# Side-chain replacements in a minibinder against UPF0102 protein CCAX7_44620

The target is the UPF0102 protein CCAX7_44620 from Armatimonadota.

Target sequence: MEINRKAVGDAGEADTIAYLESHGYRMVDANVRPFHDMRRGEIDLIGWHGEYLVFIEVKTRRARSASSSLTPAEAVNAPKRRQLLALAEAYLSLHQLDDIPCRFDVVEVIRRRDGSAQITIIPNAFTGDDA

Starting binder: MSREEELIERFKRLMGDDPEVRRAAAEIEEIPDPDVRIAILFVYMELVAEERAADFGPEAEREINETLDELHDLVIRKHFGRRRRR

All structures here are computed, and each outcome reflects a predicted interface rather than a measured affinity.

## L47Q

Leu47, in the binder's third helix, packs against target Arg40. Here L47Q raises predicted binding, and the mutant becomes the best design so far. Glutamine keeps that contact and adds a hydrogen bond to the backbone of target Arg39, so a polar side chain probably suits this arginine-rich loop better than leucine.

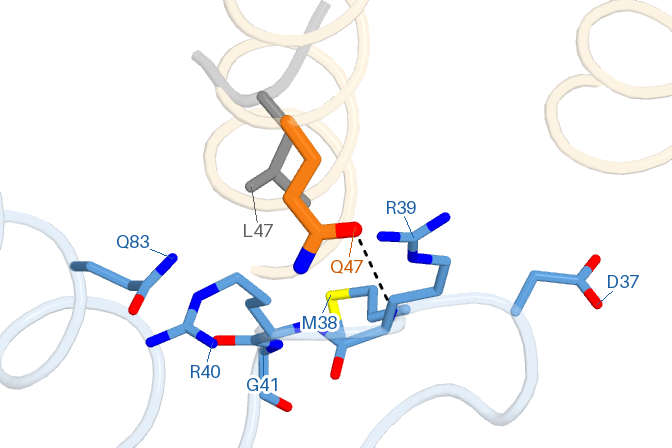
L47Q beside target Arg39, Arg40 and Gln83, with the old side chain gray, the new one orange and target residues blue. In every panel, a dashed line is a polar contact in that particular model; the text goes by what most predictions agree on, which may be fewer bonds.

## D69G

Asp69, in the fourth helix, forms a salt bridge with target Arg82. The D69G mutant is predicted to bind more loosely than the best design so far and is set aside. Glycine makes no lasting contact, and binder His72 loses its hydrogen bond to that arginine's backbone. Both the missing charge and a more flexible helix may contribute.

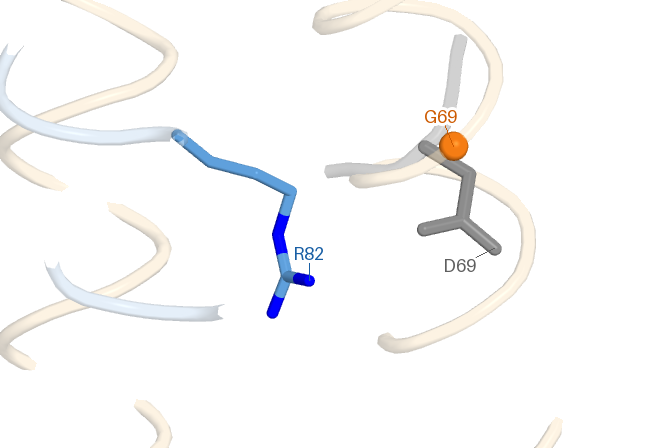
D69G beside target Arg82.

## A24G

Ala24, in the second helix, has no steady contact with the target. The A24G form performs better in the model and is carried forward with L47Q. Glycine makes no contact either, but binder His72 and Ile76 now pack against target Leu85 and Glu89, respectively, while the Asp69 salt bridge and Val75's contact with Glu89 disappear. The benefit appears indirect, perhaps a shift in how the helices sit.

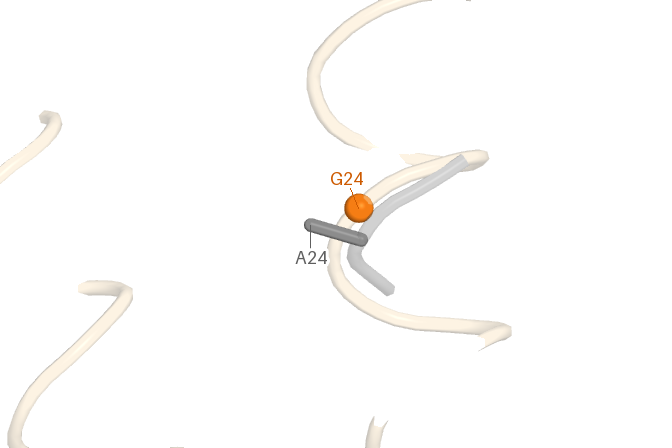
A24G, with the old binder overlaid on the new pose and no target residue close enough to draw.

## R85H

Binder Arg85, in the C-terminal tail, makes no lasting target contact. The predicted outcome for R85H is a wash, and arginine stays. Histidine is equally unengaged, suggesting that this position matters little to recognition.

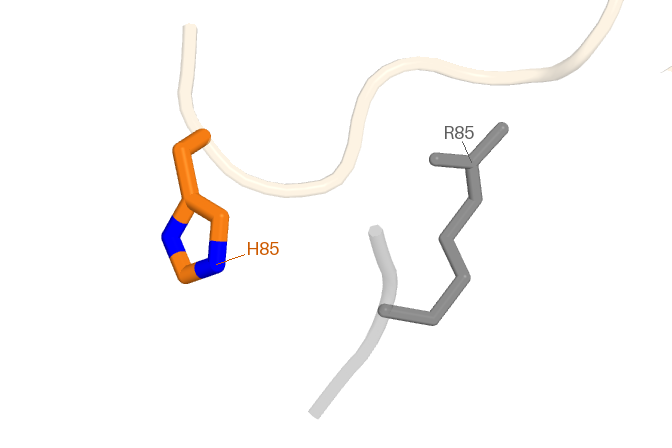
R85H, with the old binder overlaid on the new pose and no target residue within range.

## I31E

Ile31, in the loop before the third helix, rests against target Phe35. Here I31E sharply lowers predicted binding and is discarded. The mutant cannot be placed reliably on the target, so its contacts are unknown. A carboxylate is plausibly a poor substitute for hydrocarbon against an aromatic ring.

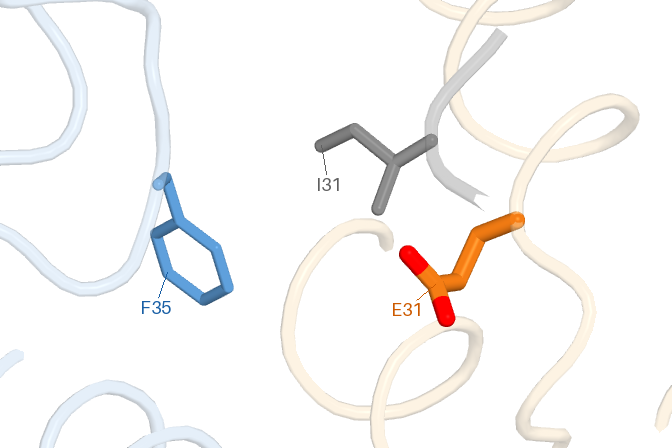
I31E beside target Phe35.

## Q47H

In the best design so far, Gln47 only grazes target Arg40, Gly41 and Gln83. The Q47H mutant is expected to bind about as tightly, so glutamine is retained. Histidine packs against target Arg39, which also gains a salt bridge from binder Glu51. These additions bring no clear benefit, and either polar residue seems acceptable.

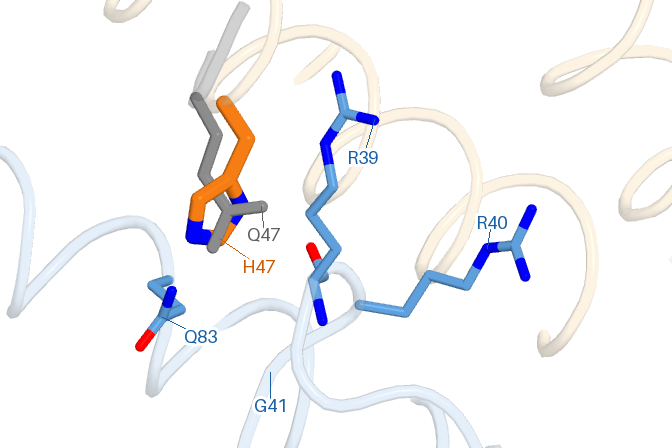
Q47H among target Arg39, Arg40, Gly41 and Gln83.

## H72Q

His72, in the fourth helix, packs against target Arg82 and Leu85 and hydrogen-bonds to the arginine's backbone. The H72Q form performs far worse in the prediction and is dropped. Glutamine keeps only the packing on Arg82. Binder Ile76 also leaves target Leu85 and Glu89, and binder Lys78 loses its salt bridge to target Asp98. A flexible, polar amide may support this partly hydrophobic patch poorly.

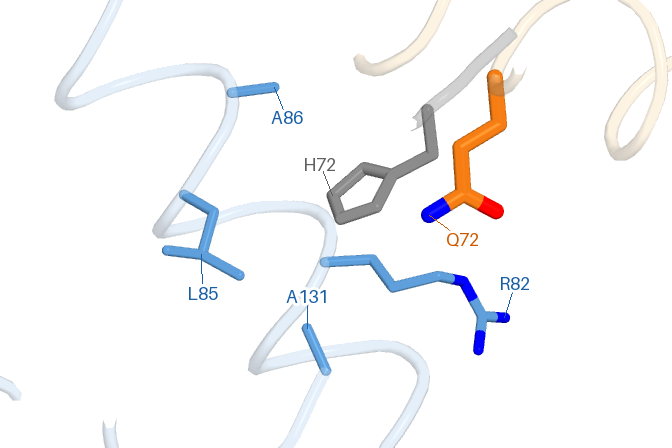
H72Q near target Arg82, Leu85 and Ala86.

## D35E

Asp35, early in the third helix, brushes target Ser93. The computed outcome for D35E is a large loss, and aspartate stays. Glutamate hydrogen-bonds to Ser93, and binder Phe80 gains contacts, but His72 loses its hydrogen bond and its contact with target Leu85, while Ile76 leaves target Glu89. The longer side chain may win its bond by displacing the binder.

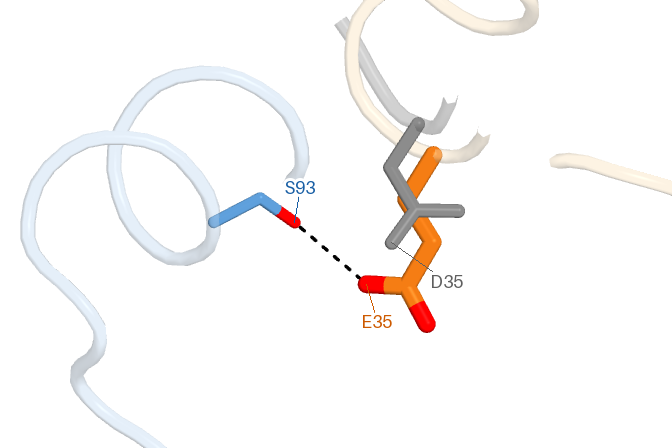
D35E beside target Ser93.

## D33S

Asp33, in the loop just before the third helix, also touches target Ser93 lightly. Here D33S greatly lowers predicted binding and is not kept. Serine makes similarly slight contact, but binder Val36 and Ala39 come away from target Ala90 and Ala86. Aspartate often caps the start of a helix, and its charge and shape may help position this one.

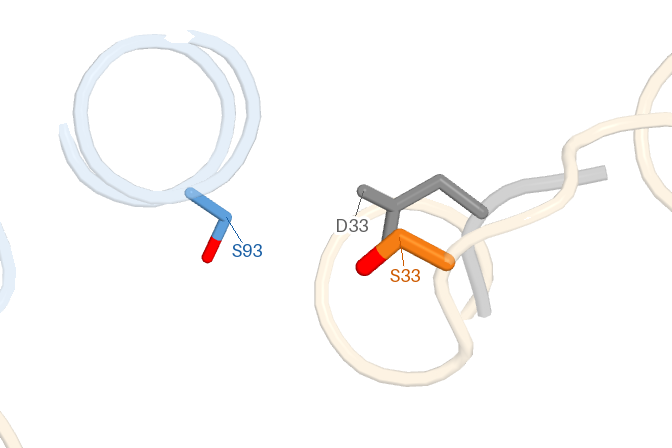
D33S beside target Ser93.

## R83H

Binder Arg83, in the tail, makes only glancing contact with target Asp129 at this stage. The R83H form is modelled on a par with the best design so far, which remains unchanged. Histidine touches Asp129 just as lightly, so a full positive charge appears dispensable in this pose.

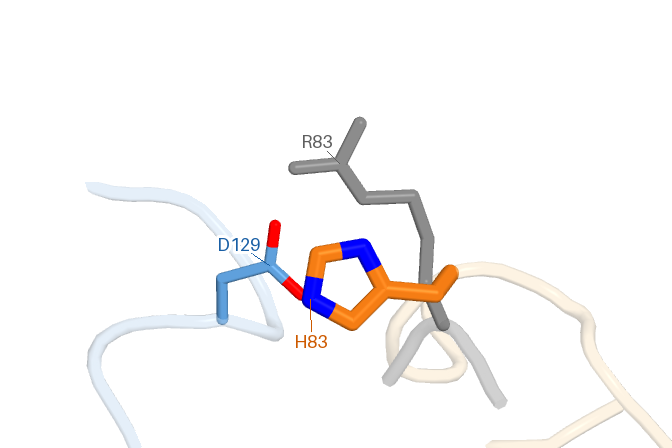
R83H beside target Asp129.

## D33R

This replacement reverses the charge of Asp33, at the edge of target Ser93. The D33R mutant is predicted to be a much looser binder and is set aside. Arginine hydrogen-bonds to the Ser93 backbone, yet Val36 and Ala39 again lose their alanine partners, and binder Val43 leaves target Gln83. Two very different substitutes disturbing the same packing point to a structural role for aspartate.

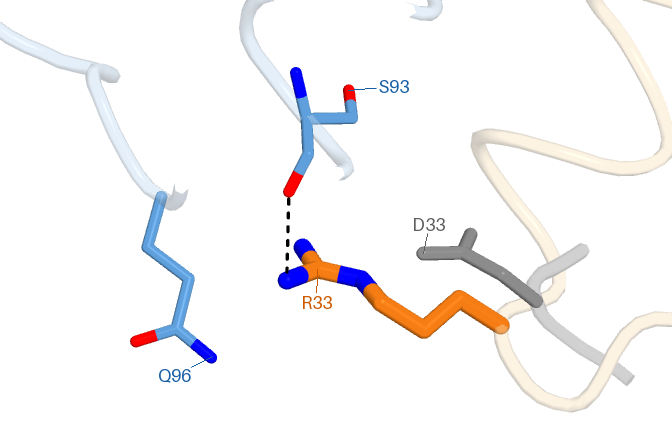
D33R near target Ser93 and Gln96.

## E46L

Glu46, in the third helix, forms a salt bridge with target Arg82. The predicted outcome for E46L is a heavy loss, so glutamate remains. Leucine packs against the arginine but cannot pair with its charge, and binder Val36, Ala39 and Val43 each lose a contact. The ion pair probably helps hold this helix in register.

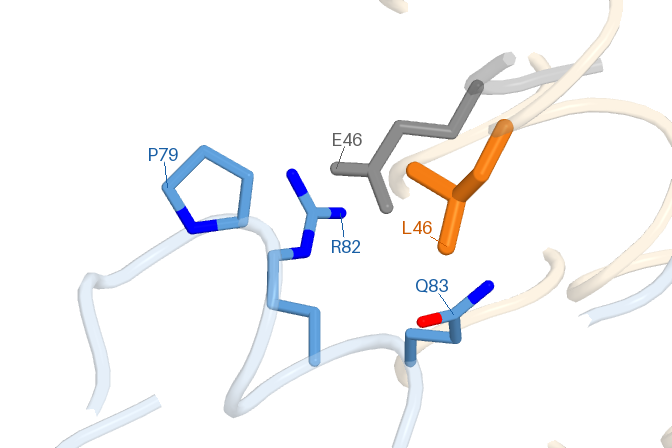
E46L among target Pro79, Arg82 and Gln83.

## R82I

The binder's own Arg82, in the tail, hydrogen-bonds to the backbone of target Ala131. Here R82I lowers computed binding substantially and is discarded. Isoleucine makes no steady contact, and the grip of binder His72 and Ile76 loosens. A long hydrogen-bond donor may help tether the tail to the target's C-terminus.

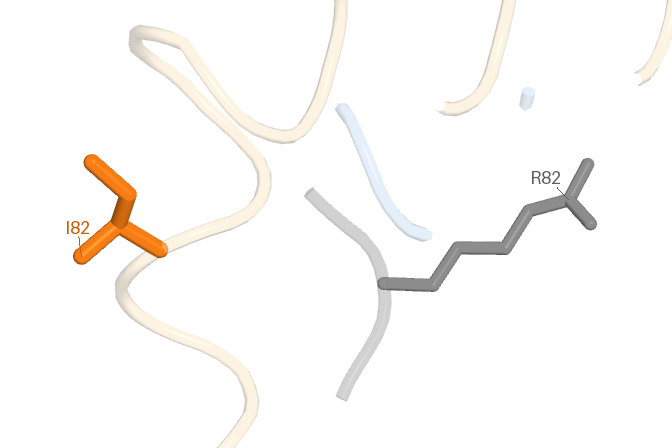
R82I, with the old binder overlaid on the new pose and no target residue near enough to show.

## I31W

Ile31, the binder's loop contact with target Phe35, now becomes tryptophan. The I31W mutant is expected to bind far more loosely and is dropped. The indole lies against target Leu94 instead, while binder His72 and Ile76 lose contacts. Considered alongside I31E, this suggests a site that needs a hydrophobic side chain of moderate size.

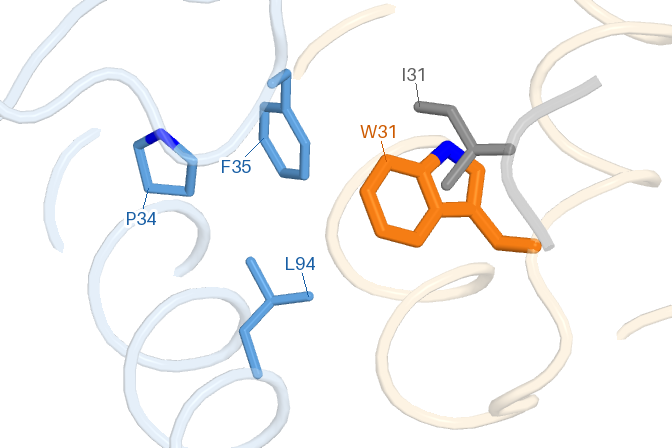
I31W near target Pro34, Phe35 and Leu94.

## H72L

His72 contacts target Arg82 and Leu85, with a hydrogen bond to the arginine's backbone. The H72L form performs better in the prediction, and the replacement joins L47Q/A24G. Leucine packs only against target Arg82, which binder Glu46 now packs against too. Binder Arg82 gains contact with target Gly128, and the Lys78 salt bridge is lost.

Glutamine also gave up the hydrogen bond and the salt bridge, so those losses alone cannot explain its result. Leucine, nonpolar and helix-favoring, may better preserve the surrounding packing, including that of Ile76.

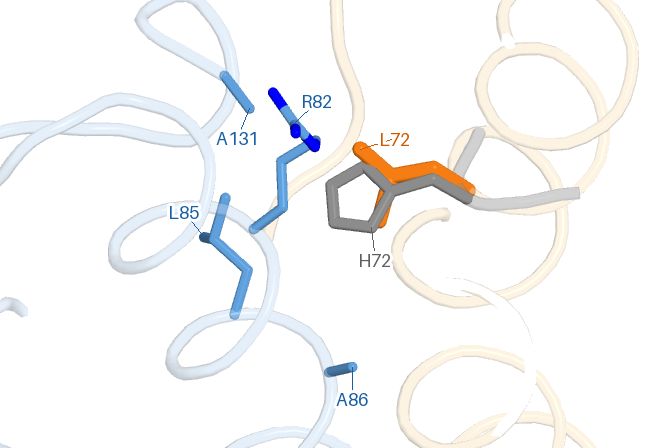
H72L near target Arg82, Leu85 and Ala86.

## V75K

Val75, in the fourth helix, packs against target Ala86. The modelled outcome for V75K is a large loss, and valine stays. Lysine only skims target Glu89, forming no salt bridge, and binder His79 loses its packing and backbone hydrogen bond with that glutamate. A long, charged side chain probably fits poorly over the small alanine.

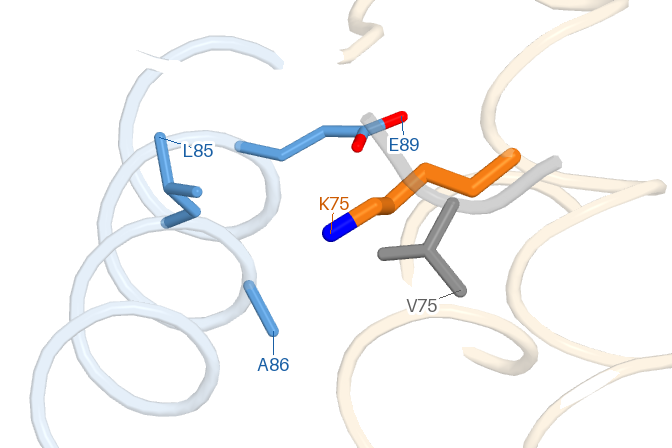
V75K near target Leu85, Ala86 and Glu89.

## H79R

His79, just past the fourth helix, hydrogen-bonds to target Glu89 through both backbone and side chain and packs against Glu89 and Leu92. Here H79R sharply lowers predicted binding and is not adopted. Arginine forms a salt bridge with Glu89 and still touches Leu92, but the backbone bond goes, as do contacts from binder Asp33, Val43 and Glu46. Histidine's compact geometry seems to matter more than added charge.

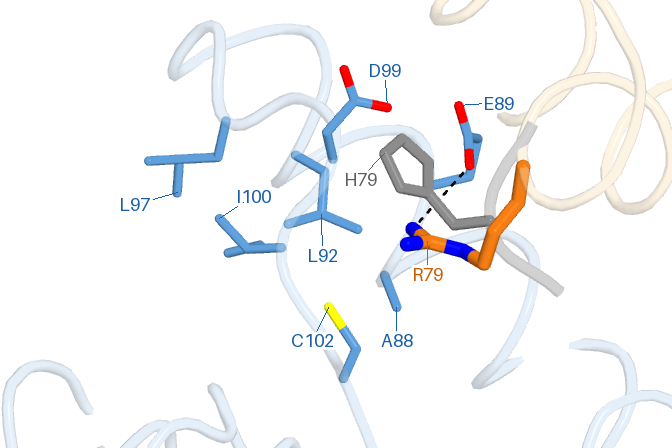
H79R near target Ala88, Glu89 and Leu92.

## I28W

Ile28, in the second helix, packs against target Arg40. The I28W mutant is predicted to bind less tightly than the best design so far and is set aside. Tryptophan finds no steady contact, and binder Ile40, Val43 and Tyr44 all lose theirs with Arg40. The bulky ring likely disrupts the cradle around this arginine.

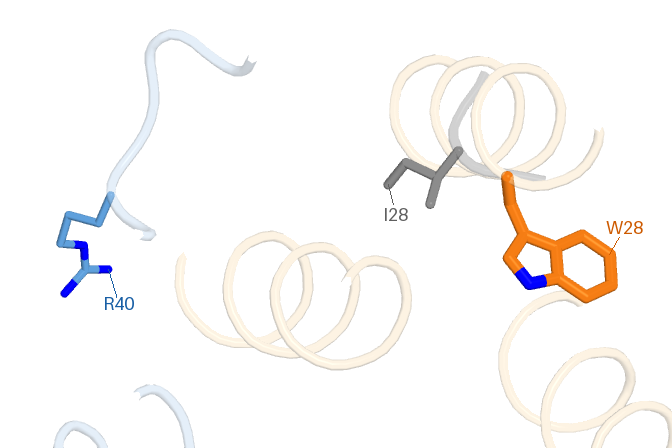
I28W beside target Arg40.

## R83Y

In the best design so far, binder Arg83 now engages target Asp129 through a salt bridge and a backbone hydrogen bond. The R83Y form performs worse in the model, so arginine is retained. Tyrosine packs against target Leu85, Phe104 and Thr127 instead, while binder Ile76 and Arg82 each lose a contact. Since histidine was tolerated earlier, the cost may lie in redirecting the tail rather than simply removing charge.

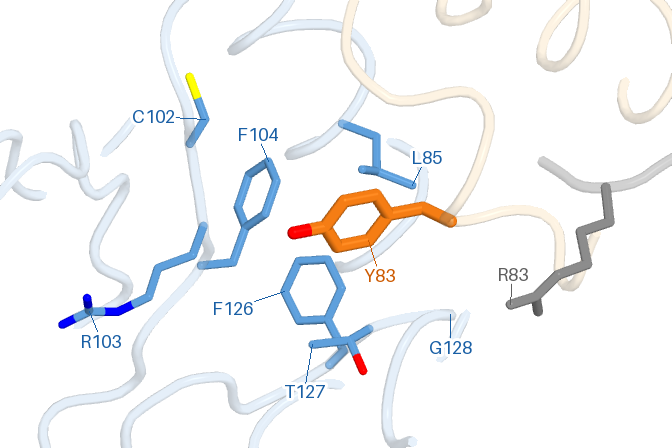
R83Y near target Leu85, Phe104 and Thr127, with the old binder overlaid on the new pose.

## What the predictions favor

The best design overall is A24G/L47Q/H72L, with a confidently modelled interface and far stronger predicted binding than the starting binder.

Final binder: MSREEELIERFKRLMGDDPEVRRGAAEIEEIPDPDVRIAILFVYMEQVAEERAADFGPEAEREINETLDELLDLVIRKHFGRRRRR

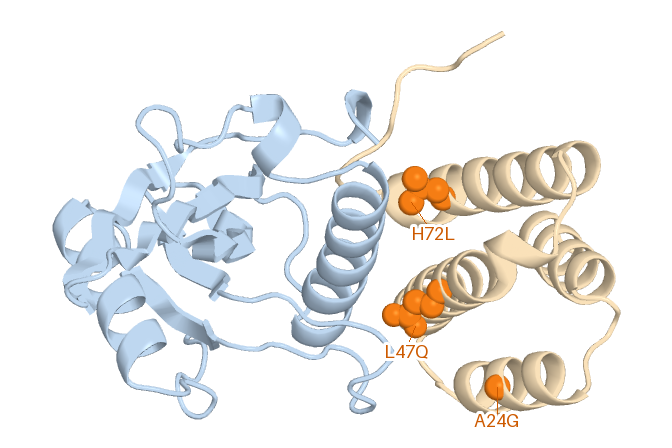
The final complex, with the target pale blue, the binder pale orange and side chains that differ from the start as orange spheres.

The predictions favor compact hydrophobic side chains along the target helix spanning Arg82 to Leu94, supplied by binder Val36, Ala39, Val43, Leu72, Val75 and Ile76. Binder Ile31 and Ile40 cover target Phe35, while Ile28, Ile40, Val43 and Tyr44 cradle target Arg40. Binder Phe80, never varied, occupies a patch that includes target Leu85, Leu92 and Phe104.

The favored polar residues on the binder are Glu46 opposite target Arg82, His79 at target Glu89, glutamine or histidine at 47, and arginines at 82 and 83 near the target's C-terminus. Away from the interface, glycine is preferred to alanine at 24. Aspartate is best kept at 33, 35 and 69.

The models disfavor tryptophan at 28 or 31, glutamate at 31, glutamine at 72, lysine at 75 and tyrosine at 83. They also argue against gaining one hydrogen bond or salt bridge at the expense of the packing around it.